Engineer: The target is UPF0260 protein FM019_17805 from Alteromonadales: MATDDKFWESKTLEQMTRKEWESVCDGCAKCCLHKFIDEDADENDNPGFEELHYTNIVCNLLNTKTCSCTQYAKRSELVPDCVTLTKANLDNIDYMPPSCSYRRLREGRGLPSWHPLLNKGKKSSMHKVGMSVRGKTVFDKDVDLEQFEDYIALWPLQDLD

The starting design is a 63-residue minibinder: QRARDRREALHNVLAFRRGDVYRLSGRFARALARLDPDAEADESTDLTREQFIALLRAYIENR

Predicted structure:
Amino acid sequence: MATDDKFWESKTLEQMTRKEWESVCDGCAKCCLHKFIDEDADENDNPGFEELHYTNIVCNLLNTKTCSCTQYAKRSELVPDCVTLTKANLDNIDYMPPSCSYRRLREGRGLPSWHPLLNKGKKSSMHKVGMSVRGKTVFDKDVDLEQFEDYIALWPLQDLD
Amino acid sequence: QRARDRREALHNVLAFRRGDVYRLSGRFARALARLDPDAEADESTDLTREQFIALLRAYIENR
């Protein structure tokens, strides 16, 4: 029988407490990757008209080894466009990476076996199977911006379980 | 523009592209305005690729 400690099986995202919600984040940091959206100029002829492109470029505040922000308390002052998925913006969940645990739960795909909640709160399984940004990024201050399209990456779209 | 508003709530979207035309995301435009209140580009400004890169470079160098 499922217990309260498996809340992700019995609750919708909207029903979670703040603590439960925060624990669903696997800490992969893929959502911190800079990205852009290609728009179709003629929506009537192409109903799938938006393409989200991930880069491997990250803000220099991200600790790419721990996949955490080095100045978390100051991030809104230093990186004003830094925002996370919240209950208030759940309509945007389809734009999260396919491997995002919030997206997986919303789509009924459960938590992946590498998730920290299934691994005593540790991220090591996630990093080992390549499902975080660790070792795969370049800081935005180090990018050759004249060639920024060369930094578009497909690995963020992987959804391994 | 409801779909655009939803997309602009996403983390770290820098720009929308339509052909060769770039428009800043609302969040990026606000971040630029905080750094330079006299900045003339906003989320409604059609930018060339070169103009977008210049704004992105300025942001990265000055934040």

How does it sit?

Analyst: All structures and binding effects here are inferred by computation, not observed. The binder's N-terminal loop lies against target V83, N92 and Y95, then leads into a strand that pairs with target K35 to E39. Its first helix meets target P80 and D81. Its second covers target L145 and F148, with arginines reaching the nearby acids.

Engineer: The first trial makes the binder substitutions R6->Y, A9->P and Y22->L. What is the expected effect on binding?

Analyst: Essentially none is expected. In the loop, Y6 gives up arginine's contacts with target D91 and N92, and P9 only grazes target Y95. On the second strand, L22 loses target F148. These contacts seem dispensable, and the start remains the current lead.

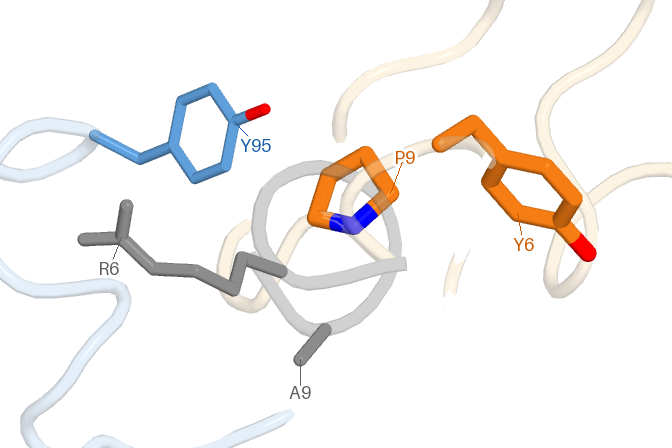
R6->Y and A9->P near target Y95, with the old binder overlaid on the new pose (old side chains gray, new ones orange, target residues blue). Here and below, any dashes link polar atoms that lie close in one sampled model; the description keeps to bonds found in a majority of the models.

Engineer: With H11->I, A31->M and I60->N, is binding stronger or weaker?

Analyst: Much weaker, by prediction. Previously H11 hydrogen-bonded to the backbone of target V83, A31 touched target P80, and I60 lay against target L145. The variant has no reliable placement, so the cause stays unclear.

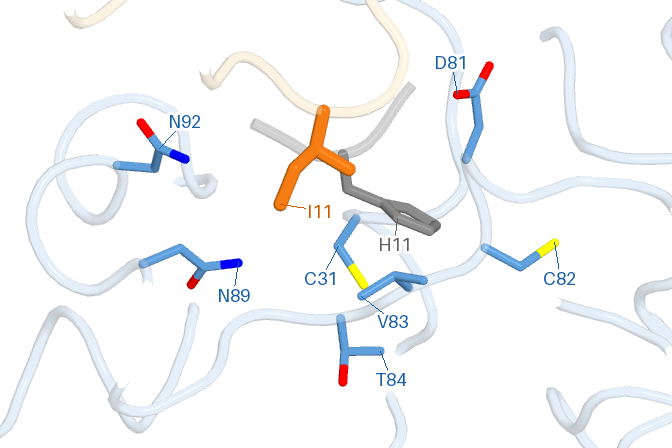
H11->I near target C82, V83 and T84.

Engineer: Is binding impaired by R49->Y, F52->M and R63->V?

Analyst: Yes, severely in the prediction. The changes remove salt bridges from R49 to target E149 and from R63 to target D140, along with F52's ring against target F148. Losing charge pairing and aromatic packing together may be too much, but no dependable pose emerges to check.

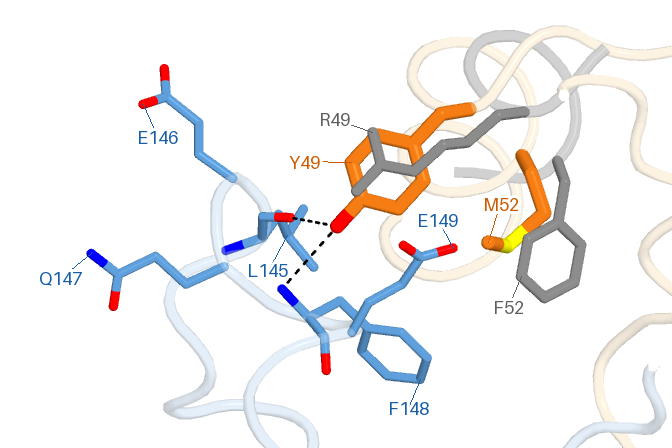
R49->Y and F52->M near target E146, F148 and E149.

Engineer: I need something at least as good as the current lead. Do L14->K, F16->M and R17->Q clear that bar?

Analyst: No, they are predicted to fall far short. Along the pairing segment, L14 covered target H34, F16 covered target I37, and R17 formed a salt bridge with target D38. The new pose is uncertain, though backbone pairing plausibly needs such side-chain support.

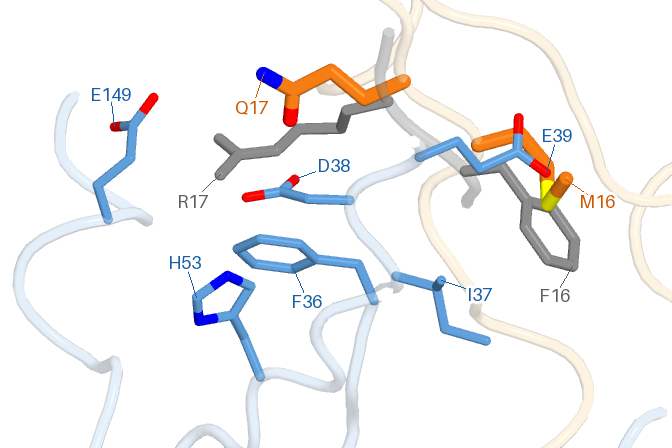
R17->Q and F16->M overlaid on the earlier pose, near target I37, D38 and E39.

Engineer: What should I expect from R6->N, F16->L and L56->M?

Analyst: Diminished binding is expected. N6 merely brushes target N92, while M56 still reaches target L145. L16 keeps target E39 but loses I37. Since an earlier trial tolerated losing R6's contacts, the missing ring at 16 is a reasonable suspect.

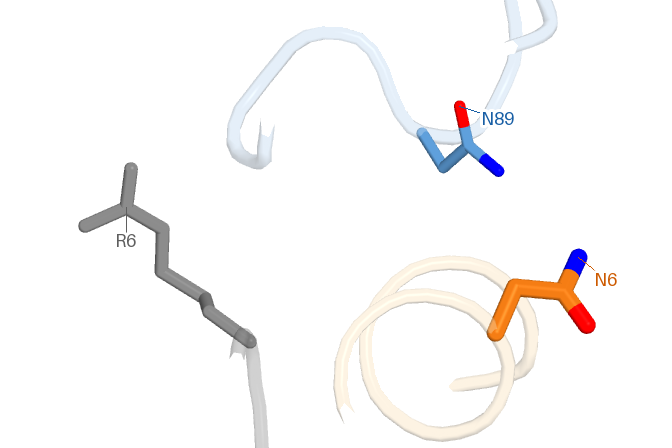
R6->N near target N89, with the old binder overlaid on the new pose.

Engineer: Stronger or weaker with L10->P, N12->R and F16->Y?

Analyst: Neither; they are modelled as about equal. P10 keeps target Y95 but loses N92, and Y16 preserves the aromatic packing on target I37. R12 retains its backbone pairing and adds a salt bridge to target D81, perhaps offsetting those that binder R7 loses. The current lead stays.

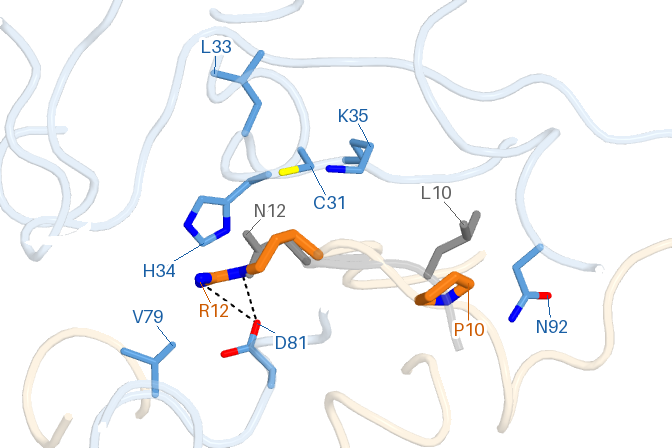
N12->R and L10->P near target H34, K35, D81 and N92.

Engineer: Do A31->R, I53->V and Y59->P impair binding?

Analyst: Yes, heavily, as computed. R31 gains a salt bridge to target D81, while the shorter V53 loses target E146. Y59 only skimmed the target, but proline lacks the backbone NH that a helix uses, so P59 may distort the second helix.

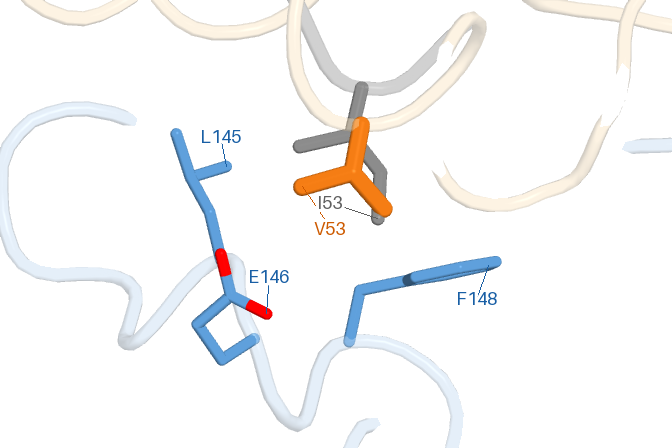
I53->V near target L145, E146 and F148.

Engineer: Does a variant with F28->M, R34->E and R63->A measure up to the current lead?

Analyst: No, its predicted binding falls short. None of the new residues holds a steady contact. R34's packing on target P80 goes, as do R63's bonds to target N60 and D140. Stripping positive charge may be unhelpful against this acidic surface, though no single substitution is isolated.

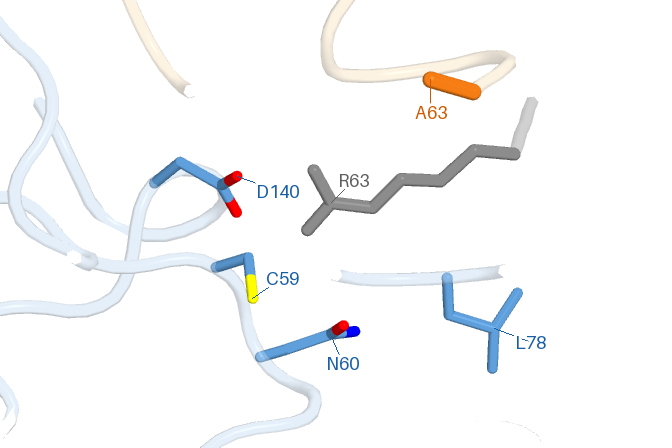
R63->A near target N60 and D140.

Engineer: How are R7->E, L14->Q and A15->K expected to affect binding?

Analyst: They are expected to diminish it greatly. The binder shifts, and positions 14 and 15 lose their backbone bonds to target K35 and I37. R7's salt bridges to target E39 and E50 also vanish, and glutamate would likely repel those acids.

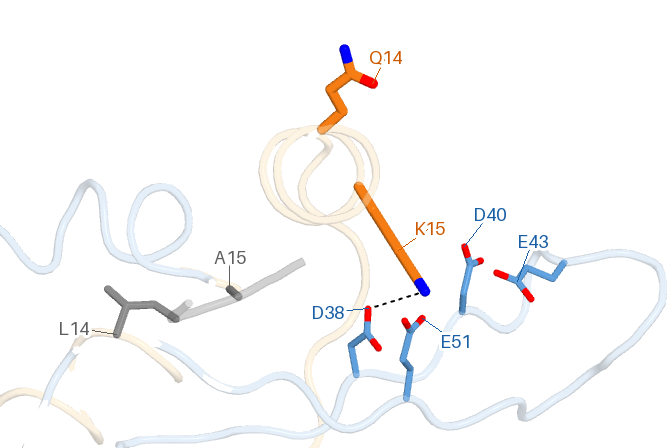
A15->K and L14->Q near target D38 and E51, with the old binder overlaid on the new pose.

Engineer: Which way does binding go with A9->R, F16->A and F52->R?

Analyst: Far weaker, the prediction says. A9 had little contact, but the other changes remove rings from target I37 and F148. Lost hydrophobic packing is a plausible cause, with no trustworthy pose to confirm it.

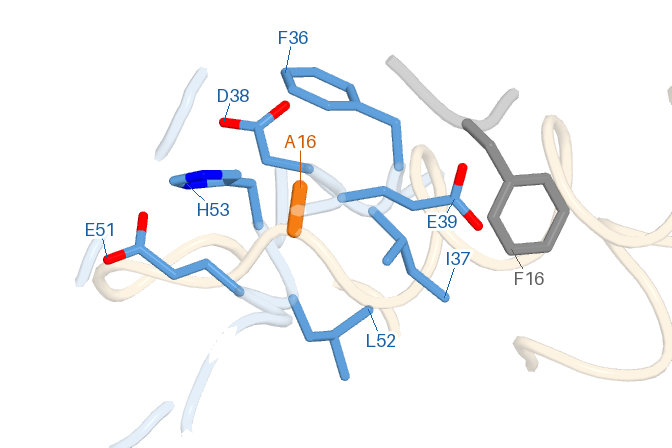
F16->A overlaid on the earlier pose, near target I37 and E39.

Engineer: Does binding suffer with R4->F, L14->V and R49->Q?

Analyst: Yes, a large loss is predicted. Position 4 has no steady contact either way. V14 keeps its backbone pairing but no longer reaches target H34. Q49 still touches target F148 but loses the bonds to target E146 and E149, so both reach and charge may matter.

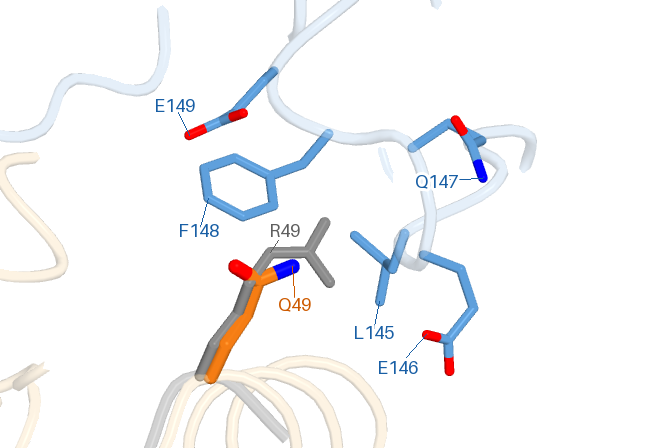
R49->Q near target E146, F148 and E149.

Engineer: Are Y22->E, R27->Q and R63->F at least as good as the current lead?

Analyst: No, they are computed to bind far worse. The original residues contacted target F148, D81 and D140, respectively. The variant is more negative, which may suit this target poorly, but its pose is too uncertain to say.

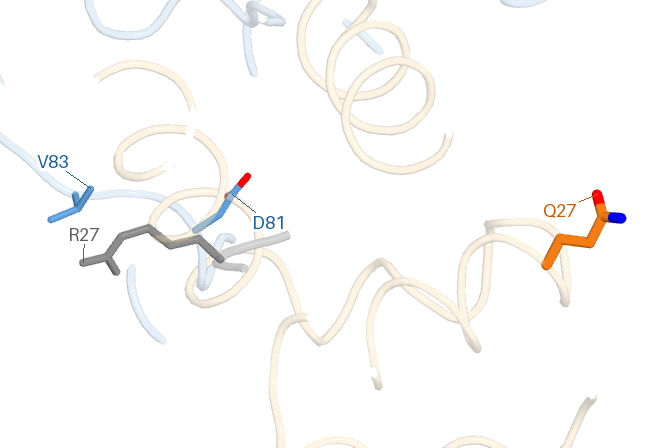
R27->Q overlaid on the earlier pose, near target D81 and V83.

Engineer: What effect is expected from A9->P, N12->E and Y22->W?

Analyst: They are expected to enhance binding, and this variant becomes the current lead. The pose shifts. P9 now meets target C82, E12 leaves target K35 for Y95, and the larger W22 moves from target F148 to F36. Binder L10 and V13 also gain hydrophobic contacts. Better nonpolar packing may explain the gain, which belongs to the whole set.

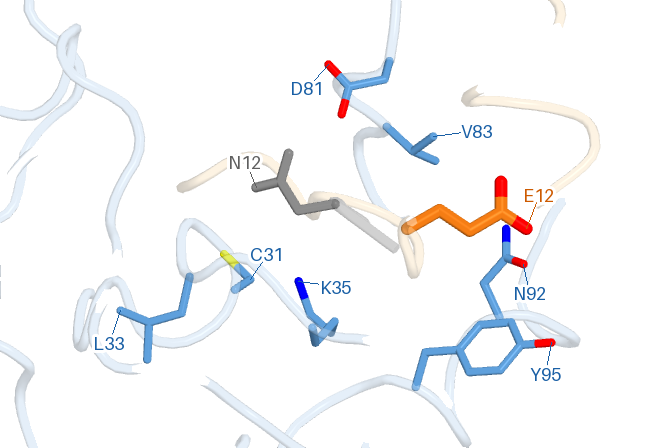
N12->E near target K35 and Y95.

Engineer: From there, do E12->N, R27->A and L56->F make binding stronger or weaker?

Analyst: Stronger, by prediction, so these carry forward in the current lead. The pose moves again, and the restored N12 regains its bonds to target C32 and K35. A27 keeps target D81 but loses V83. F56 adds target H34 to L145 and F148, suggesting that its ring bridges the strand and helix sites.

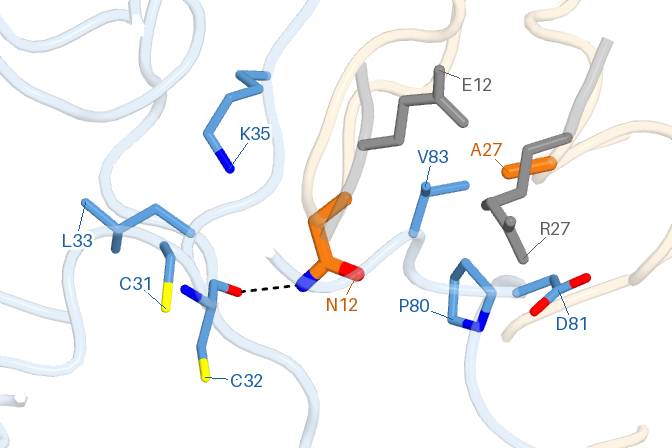
E12->N and R27->A near target C32, K35 and D81.

Engineer: Is binding impaired by E8->L, R17->E and R18->H?

Analyst: Yes, sharply in the model. In the loop, L8 loses the backbone bond to target N92. On the strand, H18 loses target E39. E17 keeps its backbone pairing but replaces a salt bridge with a like charge beside target D38, a likely source of repulsion.

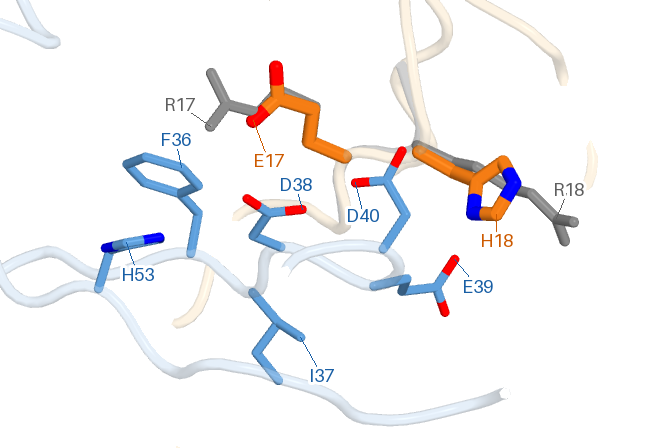
R17->E and R18->H near target D38, E39 and D40.

Engineer: Do H11->G, N12->E and S25->T clear the bar?

Analyst: Yes, they are predicted to roughly match the current lead, which stays. G11 sheds histidine's extensive contacts, including target T84 and M96. E12 keeps its pairing with target K35 and hydrogen-bonds to target H34, and position 25 stays off the interface. Small gains elsewhere may compensate, but the contacts do not fully explain the tie.

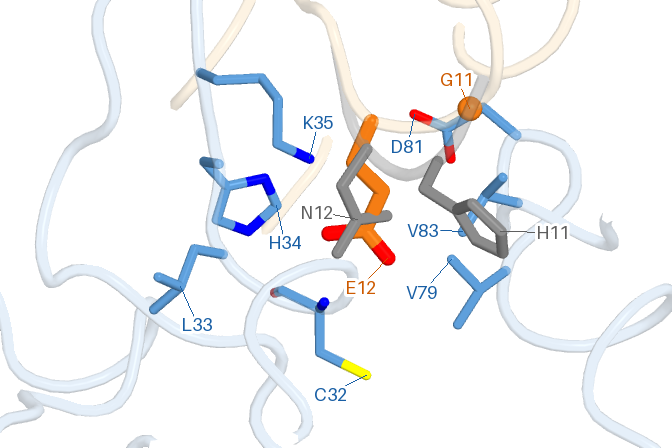
N12->E and H11->G near target H34, K35 and V83.

Engineer: What do you expect of N12->R, F16->Y and A27->I?

Analyst: No real change in binding is expected. R12 again forms a salt bridge with target D81, Y16 keeps target I37 and E39, and I27 trades target D81 for V83. The extra contacts bring no clear advantage, so the current lead is kept.

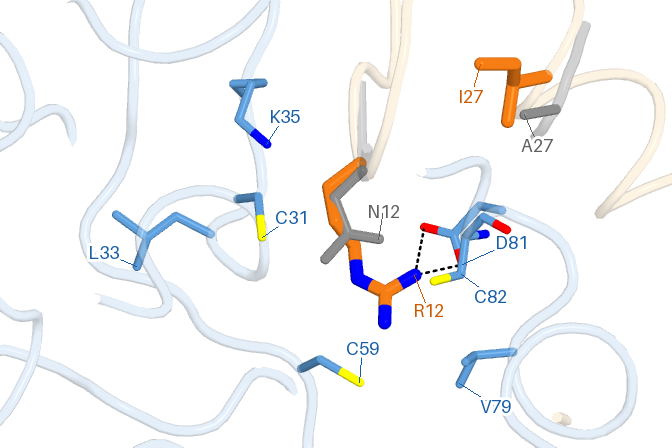
N12->R and A27->I near target K35, D81 and C82.

Engineer: Is the L10->E, R18->F and Y59->T variant stronger or weaker?

Analyst: Weaker, as modelled. The binder shifts, and E10 leaves the largely nonpolar patch of target V83, L85, Y95 and M96 to pair with target R75. F18 loses target D40, and T59 loses the hydrogen bond to target L78. Charge probably suits L10's patch poorly.

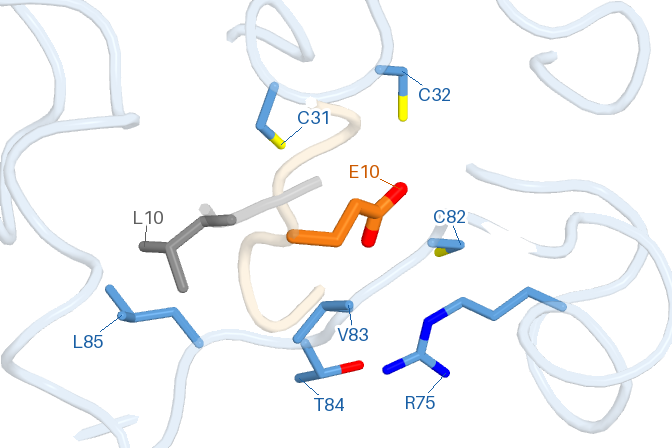
L10->E near target C31, R75 and C82, with the old binder overlaid on the new pose.

Engineer: Do R30->K, A31->S and R63->L harm binding?

Analyst: No, predicted binding is preserved, and the current lead stands. In the first helix, K30 loses the salt bridge to target D81, but S31 hydrogen-bonds to that residue. L63 exchanges polar bonds for packing on target L61 and V79, so arginine appears replaceable there.

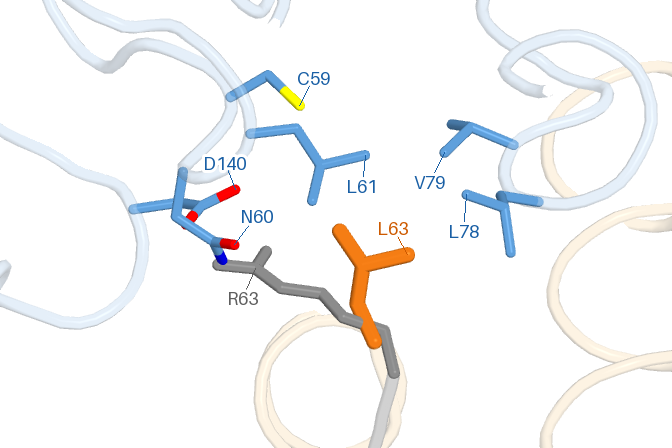
R63->L near target L61, V79 and D140.

Engineer: Which design is best overall?

Analyst: The one carrying A9->P, Y22->W, R27->A and L56->F, with N12 restored. It is predicted to bind better than the start, with a confidently modelled interface: QRARDRREPLHNVLAFRRGDVWRLSGAFARALARLDPDAEADESTDLTREQFIALFRAYIENR

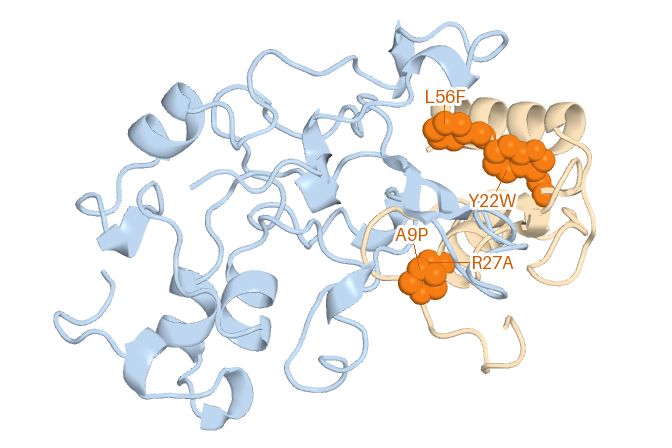
The whole final complex, with the target pale blue, the binder pale orange and side chains that differ from the start as orange spheres.

Engineer: What does this target want from a binder?

Analyst: Because substitutions came in groups, preferences at single positions are inferences. The predictions favor backbone pairing along target K35 to E39, supported by binder L14 against target H34, an aromatic residue at 16 over target I37, and R17 facing target D38. They also favor nonpolar packing: P9 and L10 around target Y95, W22 on target F36, and F52, I53 and F56 over target L145 and F148. Binder R49 suits target E146 and E149.

Binder positions 11, 12, 27 and 63 accept quite different side chains in some combinations. The predictions argue against acids at binder positions 7, 10 and 17, losing the ring at 16 or 52, replacing L14, and putting proline in the second helix.